Side-chain swaps in an antibody Fv against a dinitrogenase iron-molybdenum cofactor protein

A binder at this site must cover nonpolar side chains on helices, a strand and loops while accommodating the acidic and basic groups among them, which are costly to take out of water without a partner. The target is a dinitrogenase iron-molybdenum cofactor protein from Actinomycetaceae, or possibly one domain of it. All structures and binding effects described here are computed, and none is measured.

Target sequence: MKLAIPVTPDGAVDHRWGRAHNVAVVDIADDDTVSSWDVHEVSWDELHDSGTHGAHHARIVRWLRENAVEAVIVNHCGQGMVNTMQKMGLLIVWDADGDAAVCVDAAVPRIREALQGDVAAG

Starting Fv: VH: EVQLVESGGGVVQPGGSLRLSCVASGFTFSDYDMNWVRQAPGKGLEWVAFVSYNGNHKYYAESVRGRFTISRDDSKNTVFLQMDSLRPEDTAIYYCAKLLFSYEDGTLINYFDHWGQGTLVTVSS VL: QSALTQPASVSGSPGQSITISCTGTTSGILRKVPRSWYQQHPGKAPKAIIFDDSKRPSGISNRFSGSKFGNTASLTISGLQAEDEADYYCAATYRKGRHLFGGGTKVTVL

In silico complex, binder last:
Amino acid sequence: MKLAIPVTPDGAVDHRWGRAHNVAVVDIADDDTVSSWDVHEVSWDELHDSGTHGAHHARIVRWLRENAVEAVIVNHCGQGMVNTMQKMGLLIVWDADGDAAVCVDAAVPRIREALQGDVAAG
Amino acid sequence: EVQLVESGGGVVQPGGSLRLSCVASGFTFSDYDMNWVRQAPGKGLEWVAFVSYNGNHKYYAESVRGRFTISRDDSKNTVFLQMDSLRPEDTAIYYCAKLLFSYEDGTLINYFDHWGQGTLVTVSS
Amino acid sequence: QSALTQPASVSGSPGQSITISCTGTTSGILRKVPRSWYQQHPGKAPKAIIFDDSKRPSGISNRFSGSKFGNTASLTISGLQAEDEADYYCAATYRKGRHLFGGGTKVTVL
């Protein structure tokens, strides 16, 4: 199971989703342990201003799909990006703050329950 | 003109194997995710397998996981479905489907825009 | 049972309107995912007629319209014609590239 969480250089949750500089792709093994923590320098803070909002949303959509992300862990997120990620079938975990690894560990049981209830056959 | 042409269907005994092929033309094959969708006689559509445009992600329906393998060869514009340990319930027409995926101005484009004619697989003893 | 529930059949007379429902589970994830609709004539491959709940691919008649409220999507065919007699499938595509199809609805033109 792959999760995305925006992170600061010191390992805290970045409160910005669409303007994050770094986003971690976190792989959760079947036993709910973290098997990998891969920080991507996405530079969305710089790229956000280099084109239209639609082009930037498309960039984020492609990145999420290419990394096989199933859930995102955020503090807050703009409504347009919320709508888009929900259309992709992604789960959004809100109000993450503080240490990013702690936020991931706390979110995993809730994500597992939500994903299992939605697509038990798949 | 977009075309998808499936082949490799036939009659096989339970426990046997078949390899389906789908040759694509009329579009840049390496830009698109490809899928197999099957339809048992008199039944509805069932998604079977997915391969991403770059080959990095492969997904399977639970009913075929561990028995079927999807792959692609972009040099031949071809997607494959290797079917092993075949069962009578795998009897179906197998369609190759091109996924159109993009995001434009608040619209999520995410549907099968082109389908092949299908190839029949019959698993019977 | 499919996660997307459609009626087995719907019928109408030429020139009338019919509506096909497609109800998902009460899950929050599937509730938010857009629906697409496919038309399939006997012996033919499916053809997409609606995506993103209400959008039509190029070349699809405006007699076909789609909507969605909560867990339930609807396909409406107005000005019903003999060539509309076919099977209709709703679908949803979401995480892990998975594609869900409803059980299909046979449309009969009386």
């Amino acid at each position: 199971m792959k999760l995305a969480i925006p992170v600061t250089p010191d390992g805290a949750v970045d409160h910005r989703w669409g303007r994050a500089h770094n986003v971690a792709v976190v792989d959760i093994a079947d036993d709910d342990t973290v098997s990998s923590w891969d920080v991507h320098e996405v530079s969305w803070d710089e790229l956000h201003d280099s084109g239209t909002h639609g082009a930037h949303h498309a960039r984020i959509v492609r990145w999420l799909r290419e990394n096989a992300v199933e859930a995102v862990i955020v503090n807050h997120c703009g409504q347009g990006m919320v709508n888009t990620m929900q259309k992709m079938g992604l789960l959004i975990v809100w109000d993450a703050d503080g240490d990013a690894a702690v936020c991931v560990d706390a979110a995993v049981p809730r994500i597992r329950e939500a994903l299992q209830g939605d697509v038990a056959a798949g | 003109e977009v075309q998808l042409v499936e082949s490799g269907g036939g009659v096989v005994q339970p426990g046997g194997s078949l390899r389906l092929s789908c040759v694509a033309s009329g579009f840049t094959f390496s830009d698109y995710d490809m899928n197999w969708v099957r339809q048992a006689p008199g039944k509805g559509l069932e998604w079977v397998a997915f391969v991403s445009y770059n080959g990095n992600h492969k997904y399977y329906a639970e009913s075929v996981r561990g028995r079927f393998t999807i792959s692609r060869d972009d040099s031949k514009n071809t997607v494959f479905l290797q079917m092993d340990s075949l069962r009578p319930e795998d009897t179906a027409i197998y369609y190759c489907a091109k996924l159109l995926f993009s995001y434009e101005d608040g619209t999520l484009i995410n549907y099968f825009d082109h389908w092949g004619q299908g190839t029949l697989v019959t698993v019977s003893s | 049972q499919s996660a997307l529930t459609q009626p087995a059949s719907v019928s109408g007379s030429p020139g009338q309107s019919i509506t096909i429902s497609c109800t998902g589970t009460t899950s929050g994830i599937l509730r938010k995912v857009p629906r697409s609709w496919y038309q399939q004539h006997p012996g033919k491959a499916p053809k997409a007629i609606i995506f993103d709940d209400s959008k039509r691919p190029s070349g699809i008649s405006n007699r076909f319209s789609g909507s969605k409220f909560g867990n339930t999507a609807s396909l409406t065919i107005s000005g019903l014609q003999a060539e509309d007699e076919a099977d209709y499938y709703c679908a949803a595509t979401y995480r892990k590239g998975r594609h869900l199809f409803g059980g299909g609805t046979k449309v009969t033109v009386l």

Binder residues carry the label VH or VL, and unlabelled residues belong to the target. Numbering is sequential along each chain and follows no antibody scheme.

In the starting model, VH Asp33 pairs with Arg65 and VL Asp52 with Lys87. VH Phe101, VH Tyr103 and VH Leu108 lie against the target's helices, while VL loops reach Glu70, Leu91, Leu115 and Asp118. Each step is made on, and compared with, the best design so far, called the incumbent.

Step 1. VH Tyr103Gln + VL Arg95Leu is predicted to weaken binding greatly. In CDR-H3, glutamine still meets Ala58 and Val61 but loses the tyrosine's hydrogen bond to His57 and its packing against His57 and Thr84. The CDR-L3 leucine keeps Leu115, adding Leu91 and a backbone hydrogen bond with Gly89. Loss of the ring is a plausible cause, although neither swap is isolated.

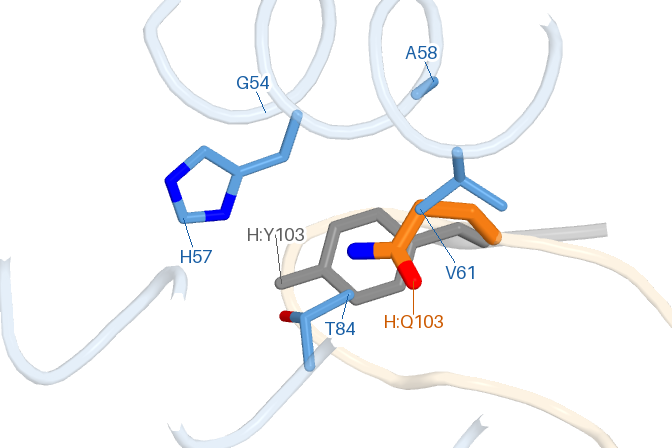
VH Tyr103Gln near His57, Ala58, Val61 and Thr84, with the old side chain gray, the new one orange and target residues blue. The close-ups each come from a single predicted structure, whose polar contacts are dashed; the text goes by what most predictions agree on, which may be fewer bonds.

Step 2. The calculation strongly disfavors VL Ile29Lys + VL Pro34Tyr + VL Tyr94Ile + VL Arg95Asn. Lysine gives up the CDR-L1 isoleucine's nonpolar contact with Leu91, while the new tyrosine reaches Gln86 and Lys87. Contacts at the swapped CDR-L3 positions change little. The binder repositions and VL Arg31 pairs with Asp118, but these gains evidently do not compensate.

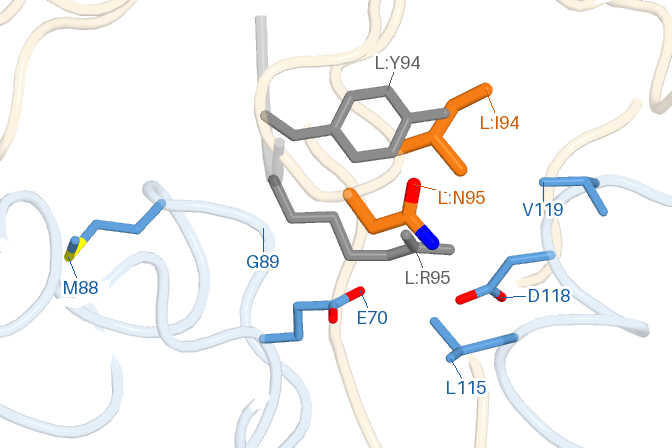
VL Tyr94Ile + VL Arg95Asn near Glu70, Gly89, Leu115 and Asp118.

Step 3. VH Phe50Tyr leaves predicted binding essentially unchanged and is not kept. Neither ring at this CDR-H2 position engages the target consistently, so the added hydroxyl appears to have no partner there.

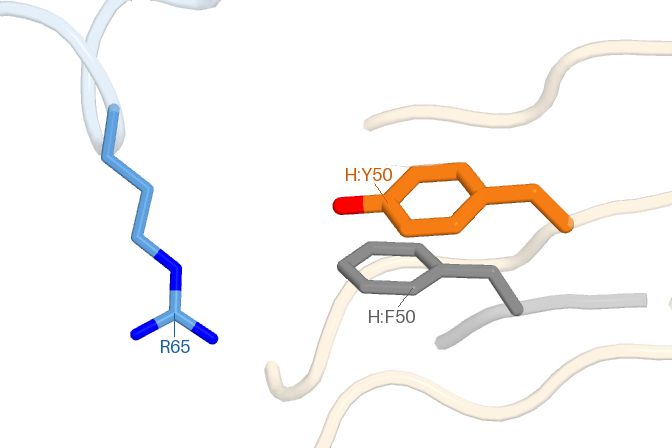
VH Phe50Tyr with target Arg65.

Step 4. VL Thr93Val is favored by the calculation and enters the incumbent. The CDR-L3 threonine only grazes Lys87, whereas valine brushes the stretch from Gln86 to Gly89. Exchanging a hydroxyl for a methyl preserves shape and may lower the cost of burial, though such faint contacts do not establish the reason.

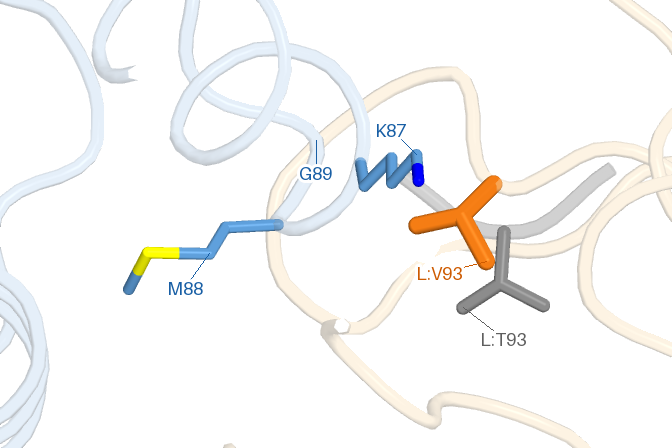
VL Thr93Val near Lys87, Met88 and Gly89, with the old binder laid onto the new pose.

Step 5. VH Leu108Ile + VL Leu30Tyr + VL Arg31Val + VL Arg98Lys is predicted to weaken binding sharply. Isoleucine retains Lys87 but loses Met88, tyrosine makes only glancing contact with Asp118, and valine no longer reaches Gln86. Lysine fails to preserve the salt bridge from VL Arg98 to Glu70 despite having the same charge. The binder also moves, so no single loss can take the blame.

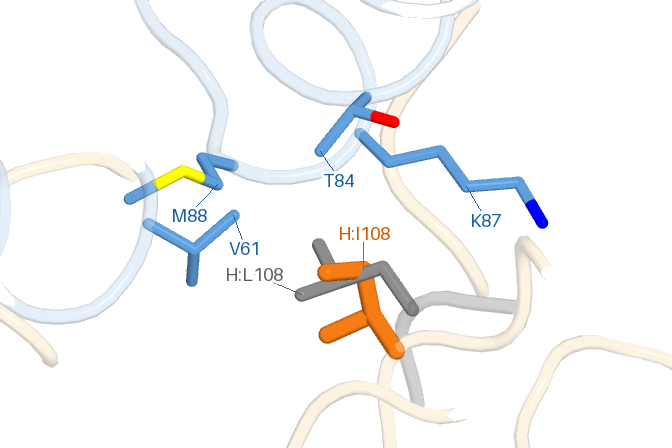
VH Leu108Ile near Val61, Thr84, Lys87 and Met88.

Step 6. VH Tyr53Trp + VH Tyr103Ala + VL Leu30Ile + VL Arg35Trp is strongly disfavored by the calculation. Alanine keeps only Val61 from the helical patch that VH Tyr103 covers, which probably contributes. As the binder shifts, VH position 53 trades Arg65 for Glu66, and the swapped VL positions lose Asp118 and Lys87, respectively.

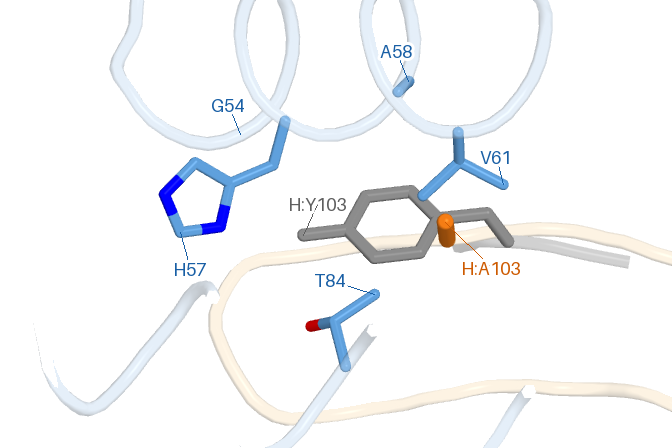
VH Tyr103Ala near His57, Ala58, Val61 and Thr84.

Step 7. For VH Asp33Arg + VL Arg95Thr, the prediction is much weaker binding. In the incumbent, VH Asp33 forms a salt bridge with Arg65, and VL Arg95 forms one with Glu70. Reversing the first charge and removing the second would be expected to break both. The variant cannot be placed reliably on the target, so its contacts are unknown.

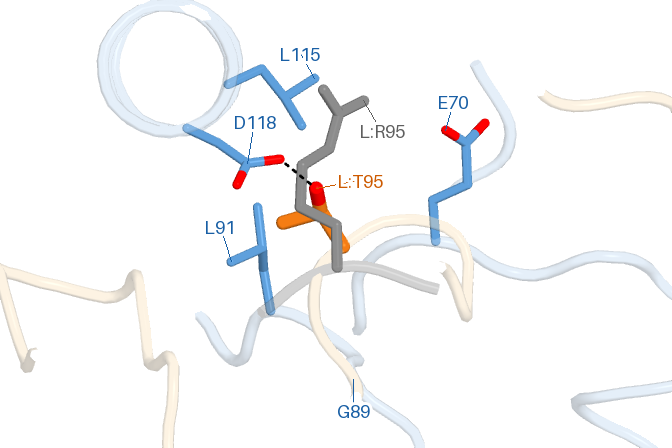
VL Arg95Thr with Glu70, Leu91 and Leu115.

Step 8. The calculation heavily disfavors VH Tyr59Ala + VH Asn110Arg + VL Arg35Ser + VL Leu100Glu. Beforehand, VH Asn110 hydrogen-bonds to the Lys87 backbone and VL Arg35 rests against that lysine despite their like charges. The other positions only skim Glu70 and Ala121. No dependable arrangement emerges afterward, leaving the cause unresolved.

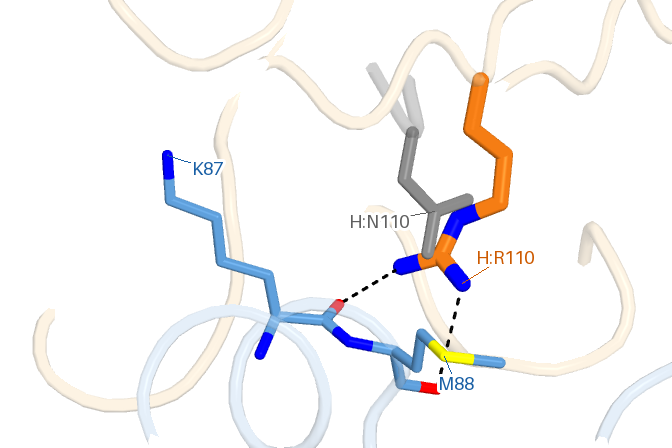
VH Asn110Arg with Lys87 and Met88.

Step 9. VH Leu108Gln is predicted to weaken binding. Glutamine preserves the CDR-H3 leucine's contacts with Lys87 and Met88 and even adds hydrogen bonds to the backbones of Thr84 and Met88. Those bonds probably fail to repay the cost of stripping water from the amide.

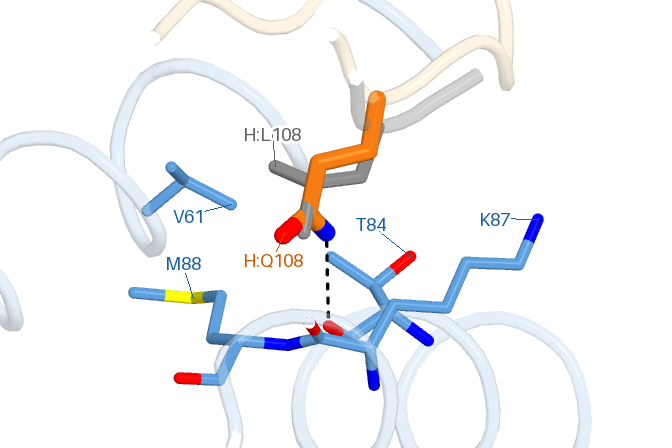
VH Leu108Gln near Thr84, Lys87 and Met88.

Step 10. VH Tyr53Gly + VH Tyr103Gly + VL Ile29Val + VL Leu30Gly greatly weakens predicted binding. Aromatic packing against Arg65 and the His57 patch disappears, valine trades Ile111 for Ala114, and VL position 30 loosens from Asp118. The binder settles differently, with the CDR-H3 backbone hydrogen-bonding to Ala58, Gly80 and Thr84. Lost packing and the flexibility of glycine plausibly outweigh these bonds.

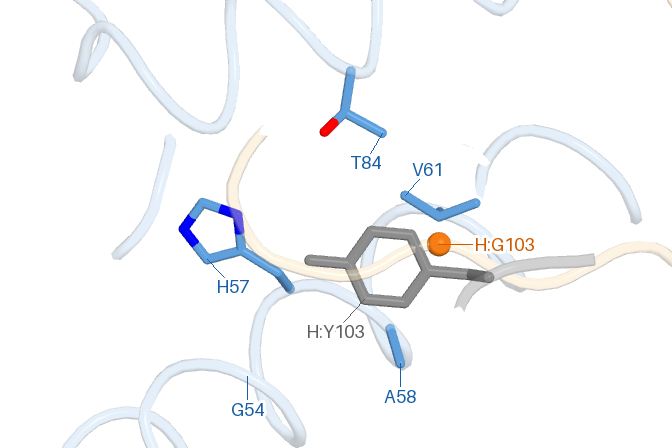
VH Tyr103Gly near His57, Ala58, Val61 and Thr84.

Step 11. VL Lys32Glu + VL Arg95Ile is strongly disfavored by the calculation. Glutamate brings a negative charge close to Asp118, where the lysine has no persistent contact in this comparison. Isoleucine touches Glu70 and Leu115 but cannot reproduce the arginine's salt bridge. Both swaps seem poorly matched to this acidic region.

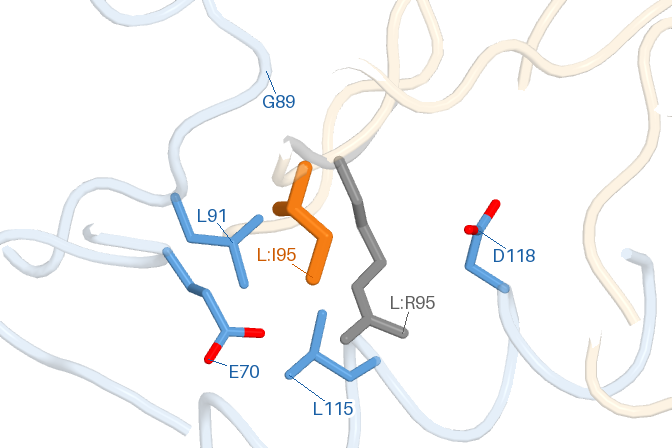
VL Arg95Ile near Glu70, Leu115 and Asp118.

Step 12. VL Gly28Asp is about neutral in the calculation, and the incumbent stands. This CDR-L1 position goes from no lasting contact to a salt bridge with Arg110. The attraction may merely offset the cost of desolvating and ordering the pair.

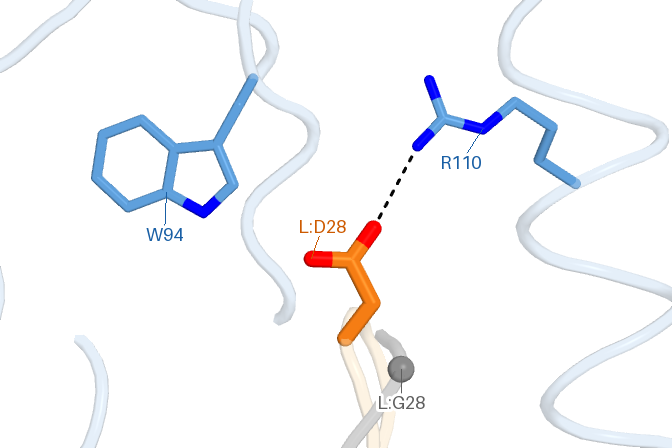
VL Gly28Asp with target Trp94 and Arg110.

Step 13. VH Ser102Asp + VL Lys96Leu is predicted to strengthen binding, and both swaps are carried forward. VH position 102 has no stable target contact before or after. The CDR-L3 leucine keeps the lysine's contact with Glu70 and backbone hydrogen bond with Gly89, while exchanging Leu90 for Ala68. A nonpolar side chain may suit this loop surface, but its share cannot be separated from the aspartate's.

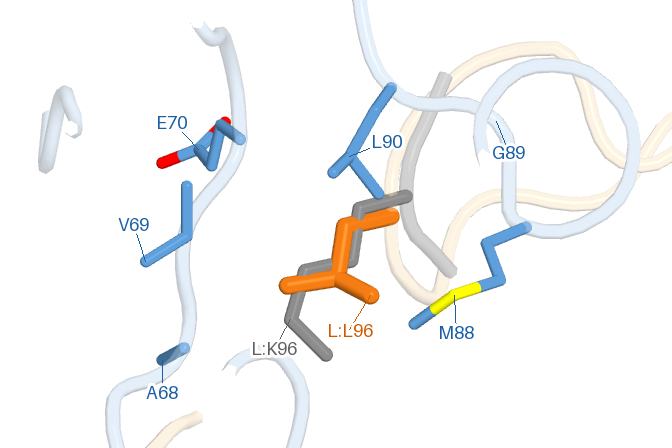
VL Lys96Leu near Ala68, Glu70, Gly89 and Leu90.

Step 14. The calculation favors VH Leu99Phe + VH Phe112Leu + VL Gly28Asp + VL Lys32Asn, and all four join the incumbent. Neither VH position contacts the target consistently, so any effect there is presumably indirect. VL Asp28 again pairs with Arg110, and VL Asn32 hydrogen-bonds to Asp118, replacing a salt bridge that the lysine makes in this comparison. Elsewhere, VH His57, VH Asn110 and VL Ile29 gain hydrogen bonds to the backbones of Glu66, Lys87 and Ile92, respectively. VL Asp52 loses its bridge to Lys87, and VL Leu96 loses Glu70 and Gly89. No single swap can be credited.

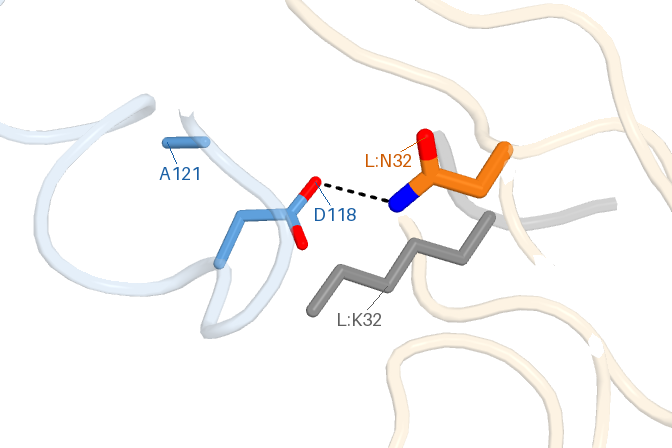
VL Lys32Asn with Asp118 and Ala121.

Step 15. VL Asp52Arg makes no appreciable difference to predicted binding and is not adopted. The CDR-L2 aspartate is already disengaged from the target, and arginine finds no partner either, which may explain why charge reversal is tolerated.

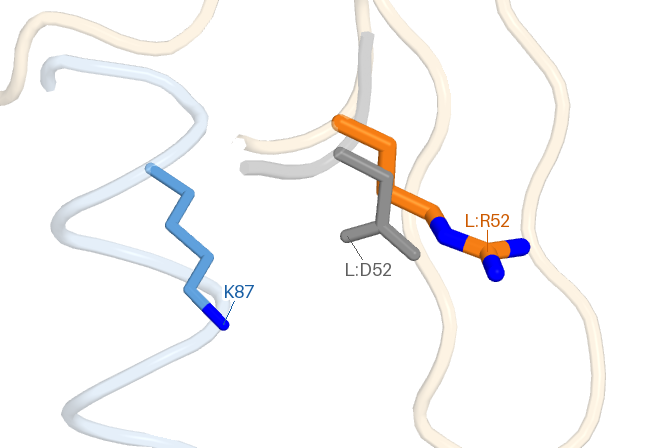
VL Asp52Arg with Lys87.

Step 16. VL Asp28Phe is disfavored by the calculation. The bridge to Arg110 disappears and the ring finds no regular contact. VL Arg31 also loses Gln86, although VL Asp52 regains Lys87. Since glycine and aspartate perform alike in step 12, the penalty may reflect an unaccommodated ring, or a bridge that matters more alongside the later swaps.

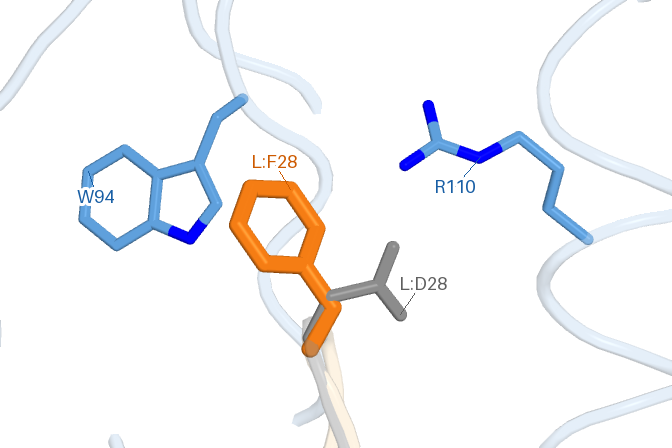
VL Asp28Phe with target Trp94 and Arg110.

The best design is the incumbent from step 14, which is predicted to bind far more strongly than the starting Fv. It carries VH Leu99Phe + VH Ser102Asp + VH Phe112Leu + VL Gly28Asp + VL Lys32Asn + VL Thr93Val + VL Lys96Leu, and its interface is modelled with confidence.

Final Fv: VH: EVQLVESGGGVVQPGGSLRLSCVASGFTFSDYDMNWVRQAPGKGLEWVAFVSYNGNHKYYAESVRGRFTISRDDSKNTVFLQMDSLRPEDTAIYYCAKFLFDYEDGTLINYLDHWGQGTLVTVSS VL: QSALTQPASVSGSPGQSITISCTGTTSDILRNVPRSWYQQHPGKAPKAIIFDDSKRPSGISNRFSGSKFGNTASLTISGLQAEDEADYYCAAVYRLGRHLFGGGTKVTVL

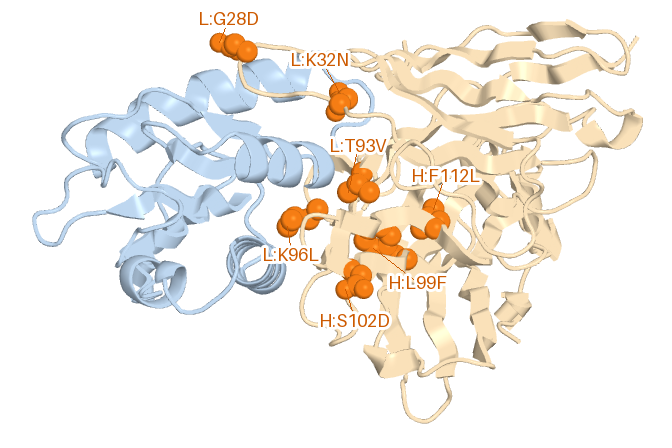
The final complex, with the target pale blue, the binder pale orange and side chains that differ from the start as orange spheres.

On the target's helices, the predictions favor aromatic and aliphatic coverage. VH Tyr103 spans His57, Ala58, Val61 and Thr84, with VH Phe101 against Val61 and Arg65. At VH position 108, leucine is preferred to glutamine. The favored VL surface is also partly nonpolar: VL Ile29 lies along the Leu91 strand, VL Val93 meets Met88, and VL Leu96 meets Ala68, Val69 and Leu90. Among these, only VH Leu108 and VL Val93 are supported by isolated swaps.

Around this packing, the predictions favor complementary polar groups: VH Asp33 opposite Arg65, VL Arg95 and VL Arg98 opposite Glu70, VH Asn110 at the Lys87 backbone, and a hydrogen-bond donor such as VL Asn32 beside Asp118. They argue against shrinking VH Tyr103, removing those charge pairs or placing an acid beside Asp118, all on the evidence of combined swaps, and against phenylalanine at VL position 28. An added hydrogen bond or salt bridge does not by itself ensure stronger predicted binding.